# Side-chain replacements in a nanobody against a four helix bundle protein

The helical site on this four helix bundle protein from Rhodospirillales posed a mixed chemical problem. Aromatic and aliphatic side chains lay among aspartates, arginines and a lysine, so a binder had to cover nonpolar surface while accommodating charges of both signs.

Target sequence: MPRERINPKPLYETPTLQFADAEEAWFWFCRCQQLRDAGARLDNGPGDTARPCEPDDIYRTVKGLAKMRRIGGEHLRVLSRFGLRDAPPDRRCREESRAARLWDESIDRLTTALRRKAIVA

Starting nanobody (VHH): EVQLVESGGGLVQAGGSLRLSCAASGFTFSSYSLGWYRQAPGKQRVVVASIDRSGSTDYPDSVKGRFTISRDNAKNTVYLQMNSLKPEDTAVYYCAKYDFFDVEPGHWGQGTQVTVSS

Modelled complex:
Amino acid sequence: MPRERINPKPLYETPTLQFADAEEAWFWFCRCQQLRDAGARLDNGPGDTARPCEPDDIYRTVKGLAKMRRIGGEHLRVLSRFGLRDAPPDRRCREESRAARLWDESIDRLTTALRRKAIVA
Amino acid sequence: EVQLVESGGGLVQAGGSLRLSCAASGFTFSSYSLGWYRQAPGKQRVVVASIDRSGSTDYPDSVKGRFTISRDNAKNTVYLQMNSLKPEDTAVYYCAKYDFFDVEPGHWGQGTQVTVSS
Repeated sequence: MPRERINPKPLYETPTLQFADAEEAWFWFCRCQQLRDAGARLDNGPGDTARPCEPDDIYRTVKGLAKMRRIGGEHLRVLSRFGLRDAPPDRRCREESRAARLWDESIDRLTTALRRKAIVA
Repeated sequence: EVQLVESGGGLVQAGGSLRLSCAASGFTFSSYSLGWYRQAPGKQRVVVASIDRSGSTDYPDSVKGRFTISRDNAKNTVYLQMNSLKPEDTAVYYCAKYDFFDVEPGHWGQGTQVTVSS
């Protein structure tokens, strides 16, 4: 039986802060995954801010969009490539122009989905 | 550094079975999709099984019902159980790691030869 998060937040714990948009949330997830790959222990993800989700909640939301065909394989490749780079595609770079359009489509659709989950403001 | 090491290949008679293993290191194994690909001489490398981080699997029709991919996250190992082998299954079999949601792998093992004699 997978262990759920069964510990309620302590009374002294600060409230969580939603991400401003899905781009912030996606980069946060990618940074969390890179820390896991390096062997770092993650309690709340990187940074000082407590977030209203686990990193894998963002992953599952992206997977759901793909299952519903709201994003496709090219969107997933762009999310992965530039998420791991920790920087969006450069719109002014000819070689990244298509990736920038796919990135924007992906972020827009993910923002809508994460907003419904109260992860994004 | 990502490392993928296949084992379990060999020679087997048609109708037989073989189990391939792939030991993985250098990444959080449980967070990534894995796959098995094969390449016959003079042919393109093609997928024969994939498994995502939730354990959901996918197979092309050519092997569906005969091949089973599985993963053991505690051992950082992915398996391919191949049953009812046919001579056309003869190929080098490769373990593959996907990067996040890529539809194509970003990392490959060195491969293990499977030869099915008639």

All structures and binding outcomes here were computed rather than measured. Numbering ran sequentially along each chain, without an antibody scheme. At each step, a script made replacements in the binding loops (CDRs) of the incumbent, the best design so far.

## Step 1: F to V at position 100

This CDR3 replacement reduced predicted binding. F100 had packed against target F29, C30, Q33 and L84. The valine variant could not be placed reliably, leaving its contacts unknown.

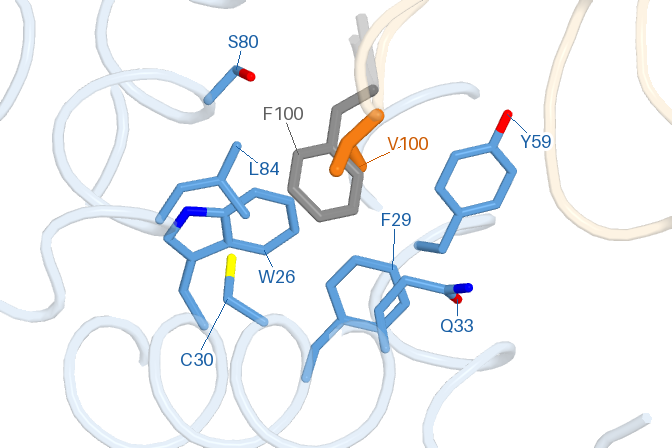
F to V at position 100, with the old side chain gray, the new one orange, and target residues including F29, Q33 and L84 blue. Only one of the repeated predictions is pictured each time, with dashes for its possible hydrogen bonds; a bond that most other predictions lack is treated as absent in the text.

## Step 2: F to S at position 27

Serine in this CDR1 position was inferior by the score. F27 had only grazed target D37, yet the variant had no dependable binding geometry. The ring may have supported the loop itself.

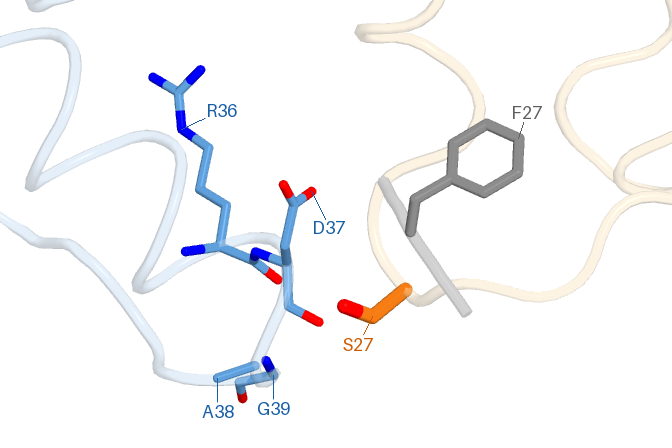
F to S at position 27, overlaid on the earlier pose near target R36 and D37.

## Step 3: V to I at position 103

Predicted binding was essentially unchanged, and valine stayed. In CDR3, V103 had rested against target R77. The longer isoleucine also reached L76, and binder F101 gained target S80, but the added packing brought no clear advantage.

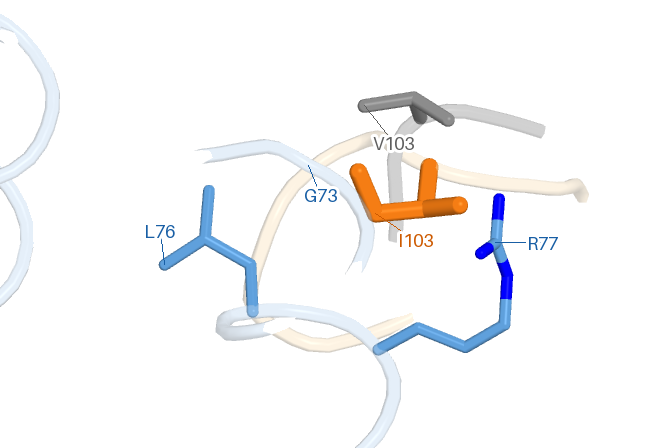
V to I at position 103, beside target G73, L76 and R77.

## Step 4: D to N at position 102

The neutral amide was comparable by the score and was not kept. D102 in CDR3 had packed against target R77, whereas asparagine only brushed R77 and S80. The negative charge seemed dispensable in this design.

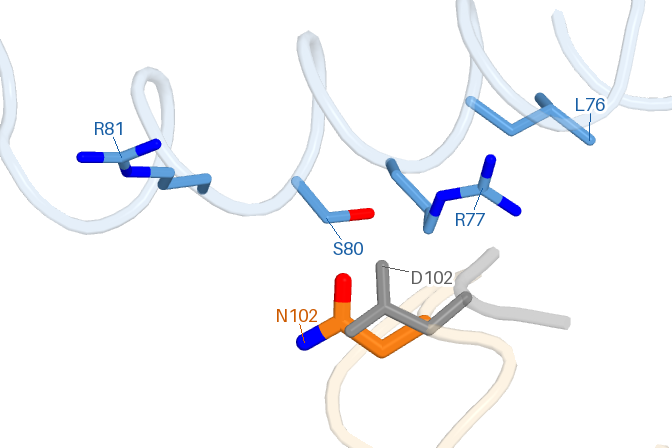
D to N at position 102, near target R77 and S80.

## Step 5: F to E at position 100

Glutamate left predicted binding about the same, so phenylalanine remained. Of the ring's target partners, E100 retained only F29, and binder Y32 lost its packing against target Q33. An aromatic ring appeared unnecessary, although the contacts did not explain why glutamate fared better than valine.

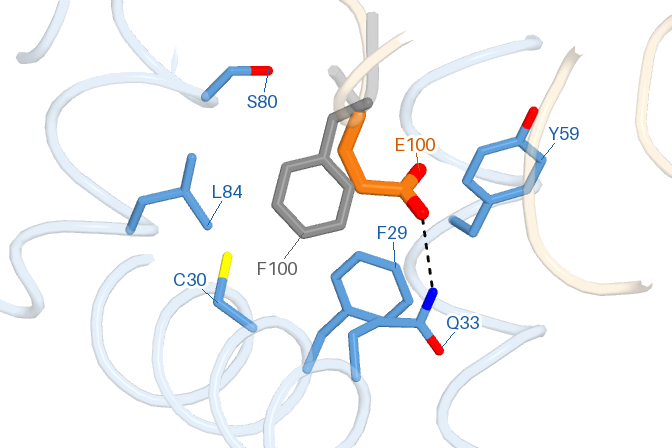
F to E at position 100, near target F29, C30, Q33 and L84.

## Step 6: Y to L at position 32

Predicted binding was reduced. Y32 in CDR1 had lain against target Q33 and D37 and hydrogen-bonded to D37. A leucine side chain cannot make that bond, a plausible cause, though the variant's placement was too uncertain to inspect.

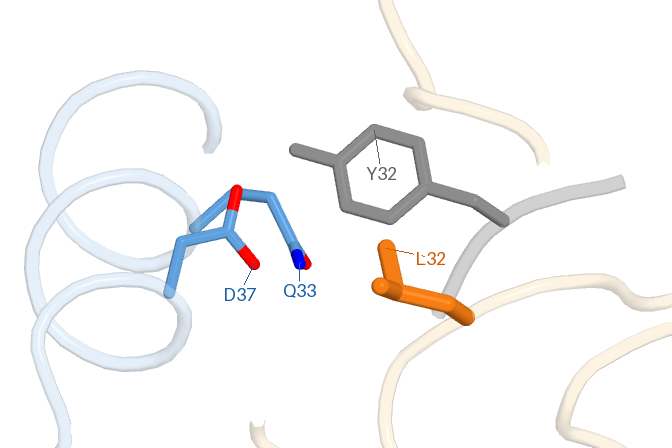
Y to L at position 32, beside target Q33 and D37.

## Step 7: F to H at position 27

Histidine was inferior by the score, and the starting design remained the incumbent. No trustworthy pose emerged. With both polar replacements disfavored despite F27's marginal contact with target D37, a hydrophobic role within the nanobody seemed likely.

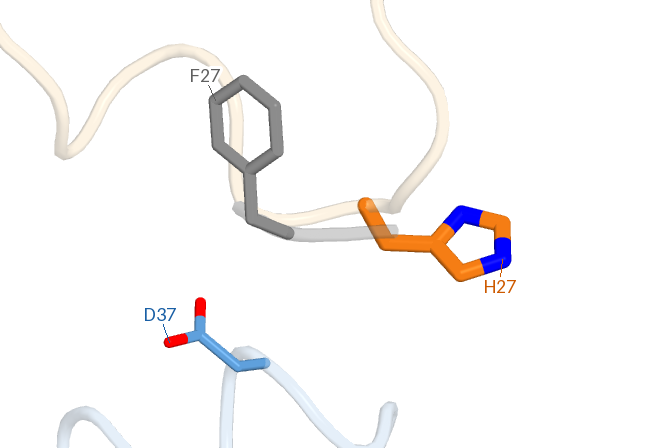
F to H at position 27, overlaid on the earlier pose beside target D37.

## Step 8: F to L at position 101

Leucine improved predicted binding, and this variant became the incumbent. F101 in CDR3 had contacted target W26, Y59, V62, K63 and L76. L101 kept W26, Y59 and L76, added L79 and S80, and formed a backbone hydrogen bond to K63, while binder Y32 and F100 lost packing against target Q33. The smaller hydrophobe may have let the loop settle more favorably into this largely nonpolar patch.

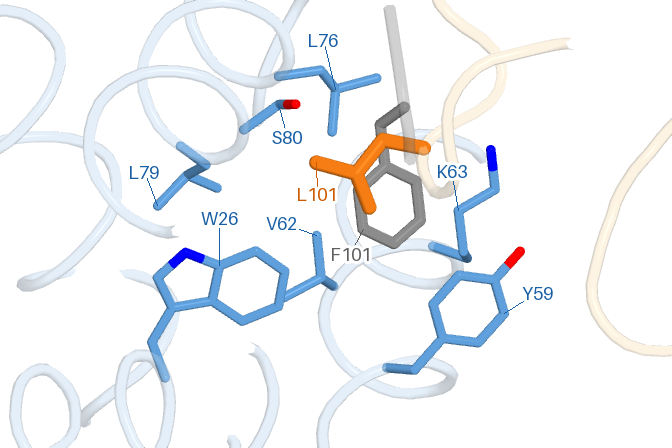
F to L at position 101, among target W26, Y59, K63 and L76.

## Step 9: R to L at position 53 and E to Y at position 104

Together, these replacements greatly reduced predicted binding. In the incumbent, R53 in CDR2 formed a salt bridge with target D56 and packed against Y59, while E104 in CDR3 paired with target R77. The variant lacked both charges and had no reliable pose. Lost ion pairing was a reasonable explanation, but neither replacement could be blamed alone.

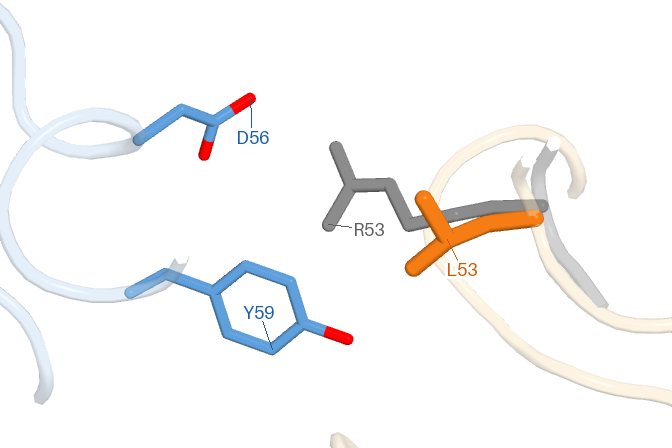
R to L at position 53, overlaid on the earlier pose near target D56 and Y59.

## Step 10: D to A at position 102

Alanine was far inferior by the score, and its complex was uncertain. In the L101 incumbent, D102 had a salt bridge to target K63, which a methyl group cannot replace. That bridge had been absent when asparagine was tolerated, so either the charge had become important or the position needed a larger polar group.

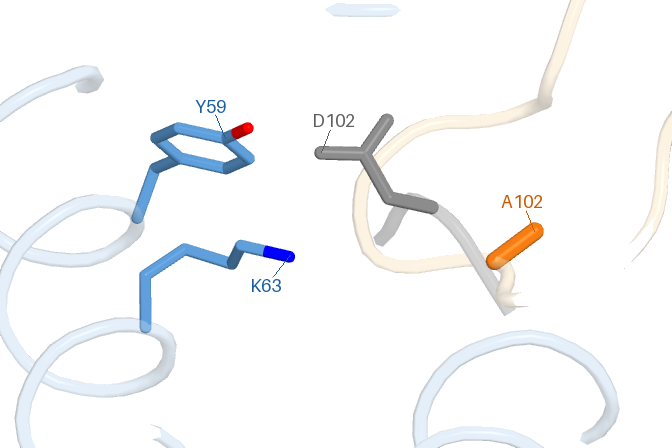
D to A at position 102, overlaid on the earlier pose near target Y59 and K63.

## Step 11: S to D at position 54 and V to T at position 103

Predicted binding improved, and both replacements were carried forward. S54 in CDR2 had lacked a consistent partner, whereas D54 formed a salt bridge with target R60. Threonine, shaped much like valine, preserved packing against target L76 and R77. Meanwhile, binder E104 lost its bridge to R77, and binder R53 approached the similarly charged R60. The new ion pair may have helped, but neither replacement was tested separately.

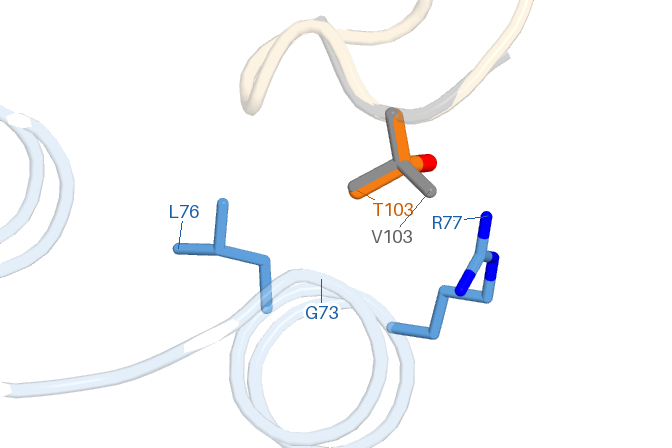
V to T at position 103, beside target G73, L76 and R77.

## Step 12: Y to L at position 32

On this incumbent, leucine sharply reduced predicted binding. Tyrosine's packing and hydrogen bond with target D37 gave way to glancing contacts with Q33 and D37. Hydrogen bonds from binder T28 to D37 and from the binder F100 backbone to target Y59 also disappeared. Gains elsewhere, including a bond from binder D102 to Y59, apparently did not compensate.

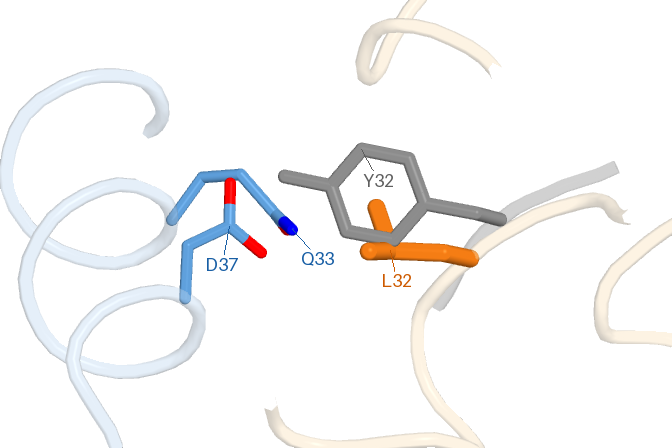
Y to L at position 32, near target Q33 and D37.

## Step 13: T to A at position 28

The alanine variant was far superior by the score and took over as incumbent. T28 in CDR1 had hydrogen-bonded to target D37 and to the backbone of R36 and D37. A28 instead packed against R36 and bonded to D37 through its own backbone. A smaller side chain may have allowed a better fit. The gain came even though binder D54 lost its bridge to target R60.

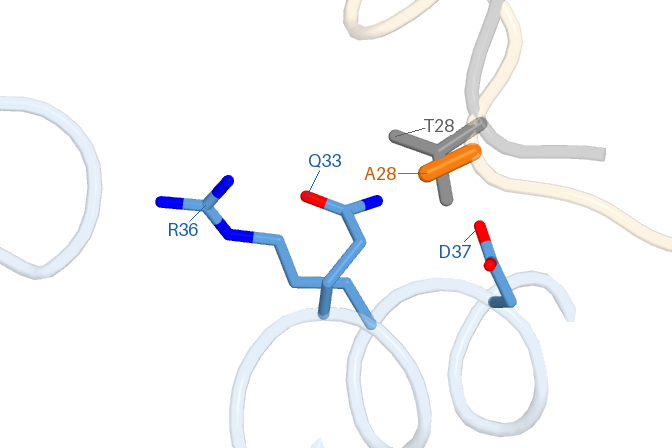
T to A at position 28, beside target Q33, R36 and D37.

## Step 14: T to N at position 103

Asparagine reduced predicted binding. T103 had lain against target L76 and R77, but N103 made no persistent contact. Valine, isoleucine and threonine had all packed here, suggesting that a branched, methyl-bearing side chain suited this surface better than an amide.

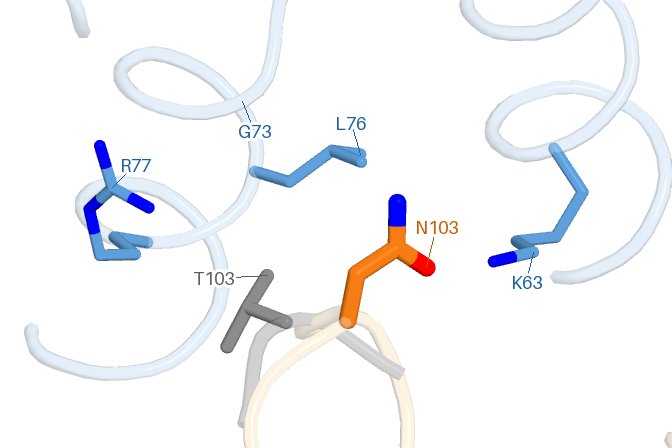
T to N at position 103, near target L76 and R77.

## Step 15: Y to H at position 32

By the score, histidine was inferior to tyrosine. H32 hydrogen-bonded to target Q33 and D37 and still packed against D37, but no longer against Q33. Binder D54 regained its bridge to target R60, while binder F100 lost its backbone bond to target Y59. Taken with leucine, this suggested that tyrosine's size and hydrogen bonding mattered together.

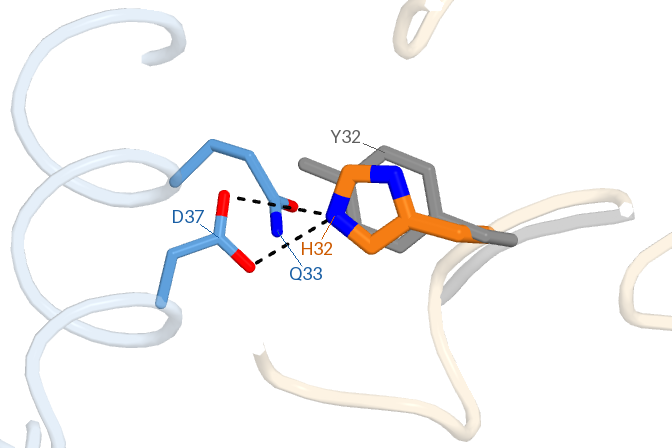
Y to H at position 32, beside target Q33 and D37.

## Step 16: F to I at position 100

Isoleucine improved predicted binding and was kept. F100 had contacted target W26, F29, C30, S80 and L84, with a backbone bond to Y59. I100 packed against F29, Q33 and Y59 instead. Its extra carbon may have supplied reach that valine lacked, but the contacts alone explained neither the gain nor the earlier tolerance of glutamate.

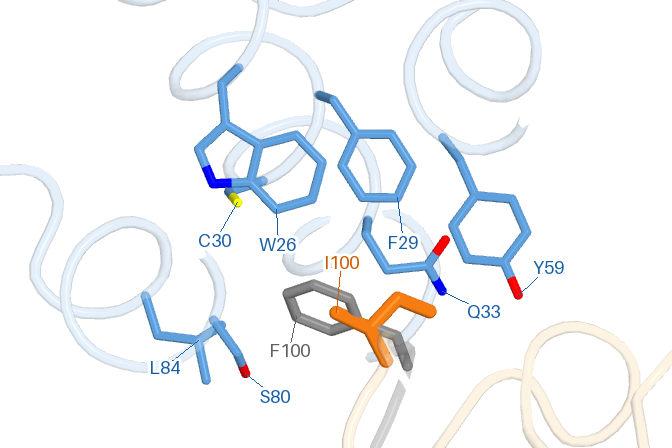
F to I at position 100, among target F29, Q33 and Y59.

## Step 17: R to W at position 53

Predicted binding was greatly reduced. R53 had paired with target D56 despite the nearby positive charge of R36. Tryptophan packed against target Y59 and R60 but could not replace that bridge. Target K63 also lost its bonds to binder L101 and D102, pairing with binder D52 instead. Consistent with the earlier double replacement, arginine appeared to help hold the wider interface in register.

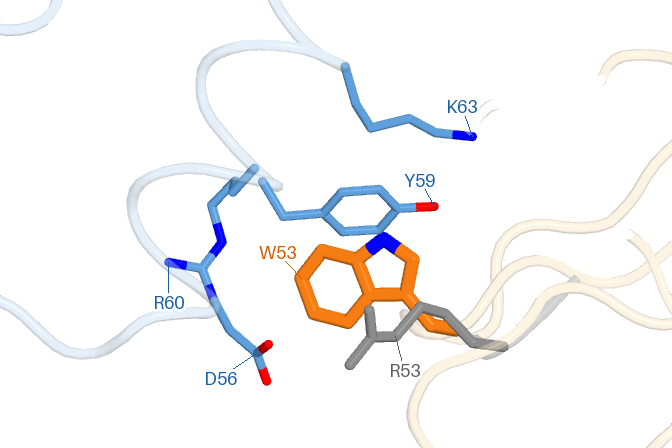
R to W at position 53, near target D56, Y59, R60 and K63.

## Step 18: A to S at position 28

Serine left predicted binding effectively unchanged, and alanine stayed. Both packed against target R36 and made a backbone hydrogen bond to D37. Since a hydroxyl was tolerated, threonine's drawback had probably been its branching bulk.

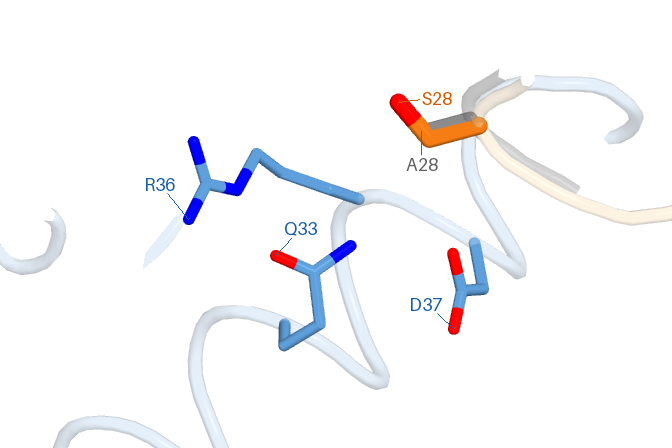
A to S at position 28, beside target Q33, R36 and D37.

## The final design and what the target favored

The best design carried A28, D54, I100, L101 and T103. It was far superior to the start by the score, with a confidently predicted interface.

Final sequence: EVQLVESGGGLVQAGGSLRLSCAASGFAFSSYSLGWYRQAPGKQRVVVASIDRDGSTDYPDSVKGRFTISRDNAKNTVYLQMNSLKPEDTAVYYCAKYDILDTEPGHWGQGTQVTVSS

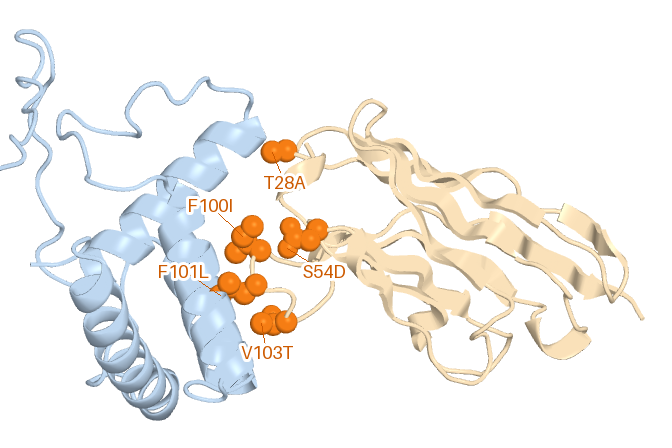
The final complex, with the target pale blue, the binder pale orange and side chains differing from the start shown as orange spheres.

In CDR3, the predictions favored medium-sized aliphatic side chains: I100 against target F29, Q33 and Y59, and L101 against W26, Y59, V62 and L76. A branched residue at binder position 103 suited target L76 and R77. Around this core they favored complementary charges, with binder R53 facing target D56 and binder D102 facing target K63. The contribution of binder D54 remained unresolved. In CDR1, they favored hydrophobic F27, a small unbranched residue at 28, and Y32 bonded to target D37.

The predictions argued against polar replacements at binder position 27, leucine or histidine at 32, loss of arginine at 53, valine at 100, alanine at 102 and asparagine at 103. Additional contacts alone were a poor guide to improved predicted binding.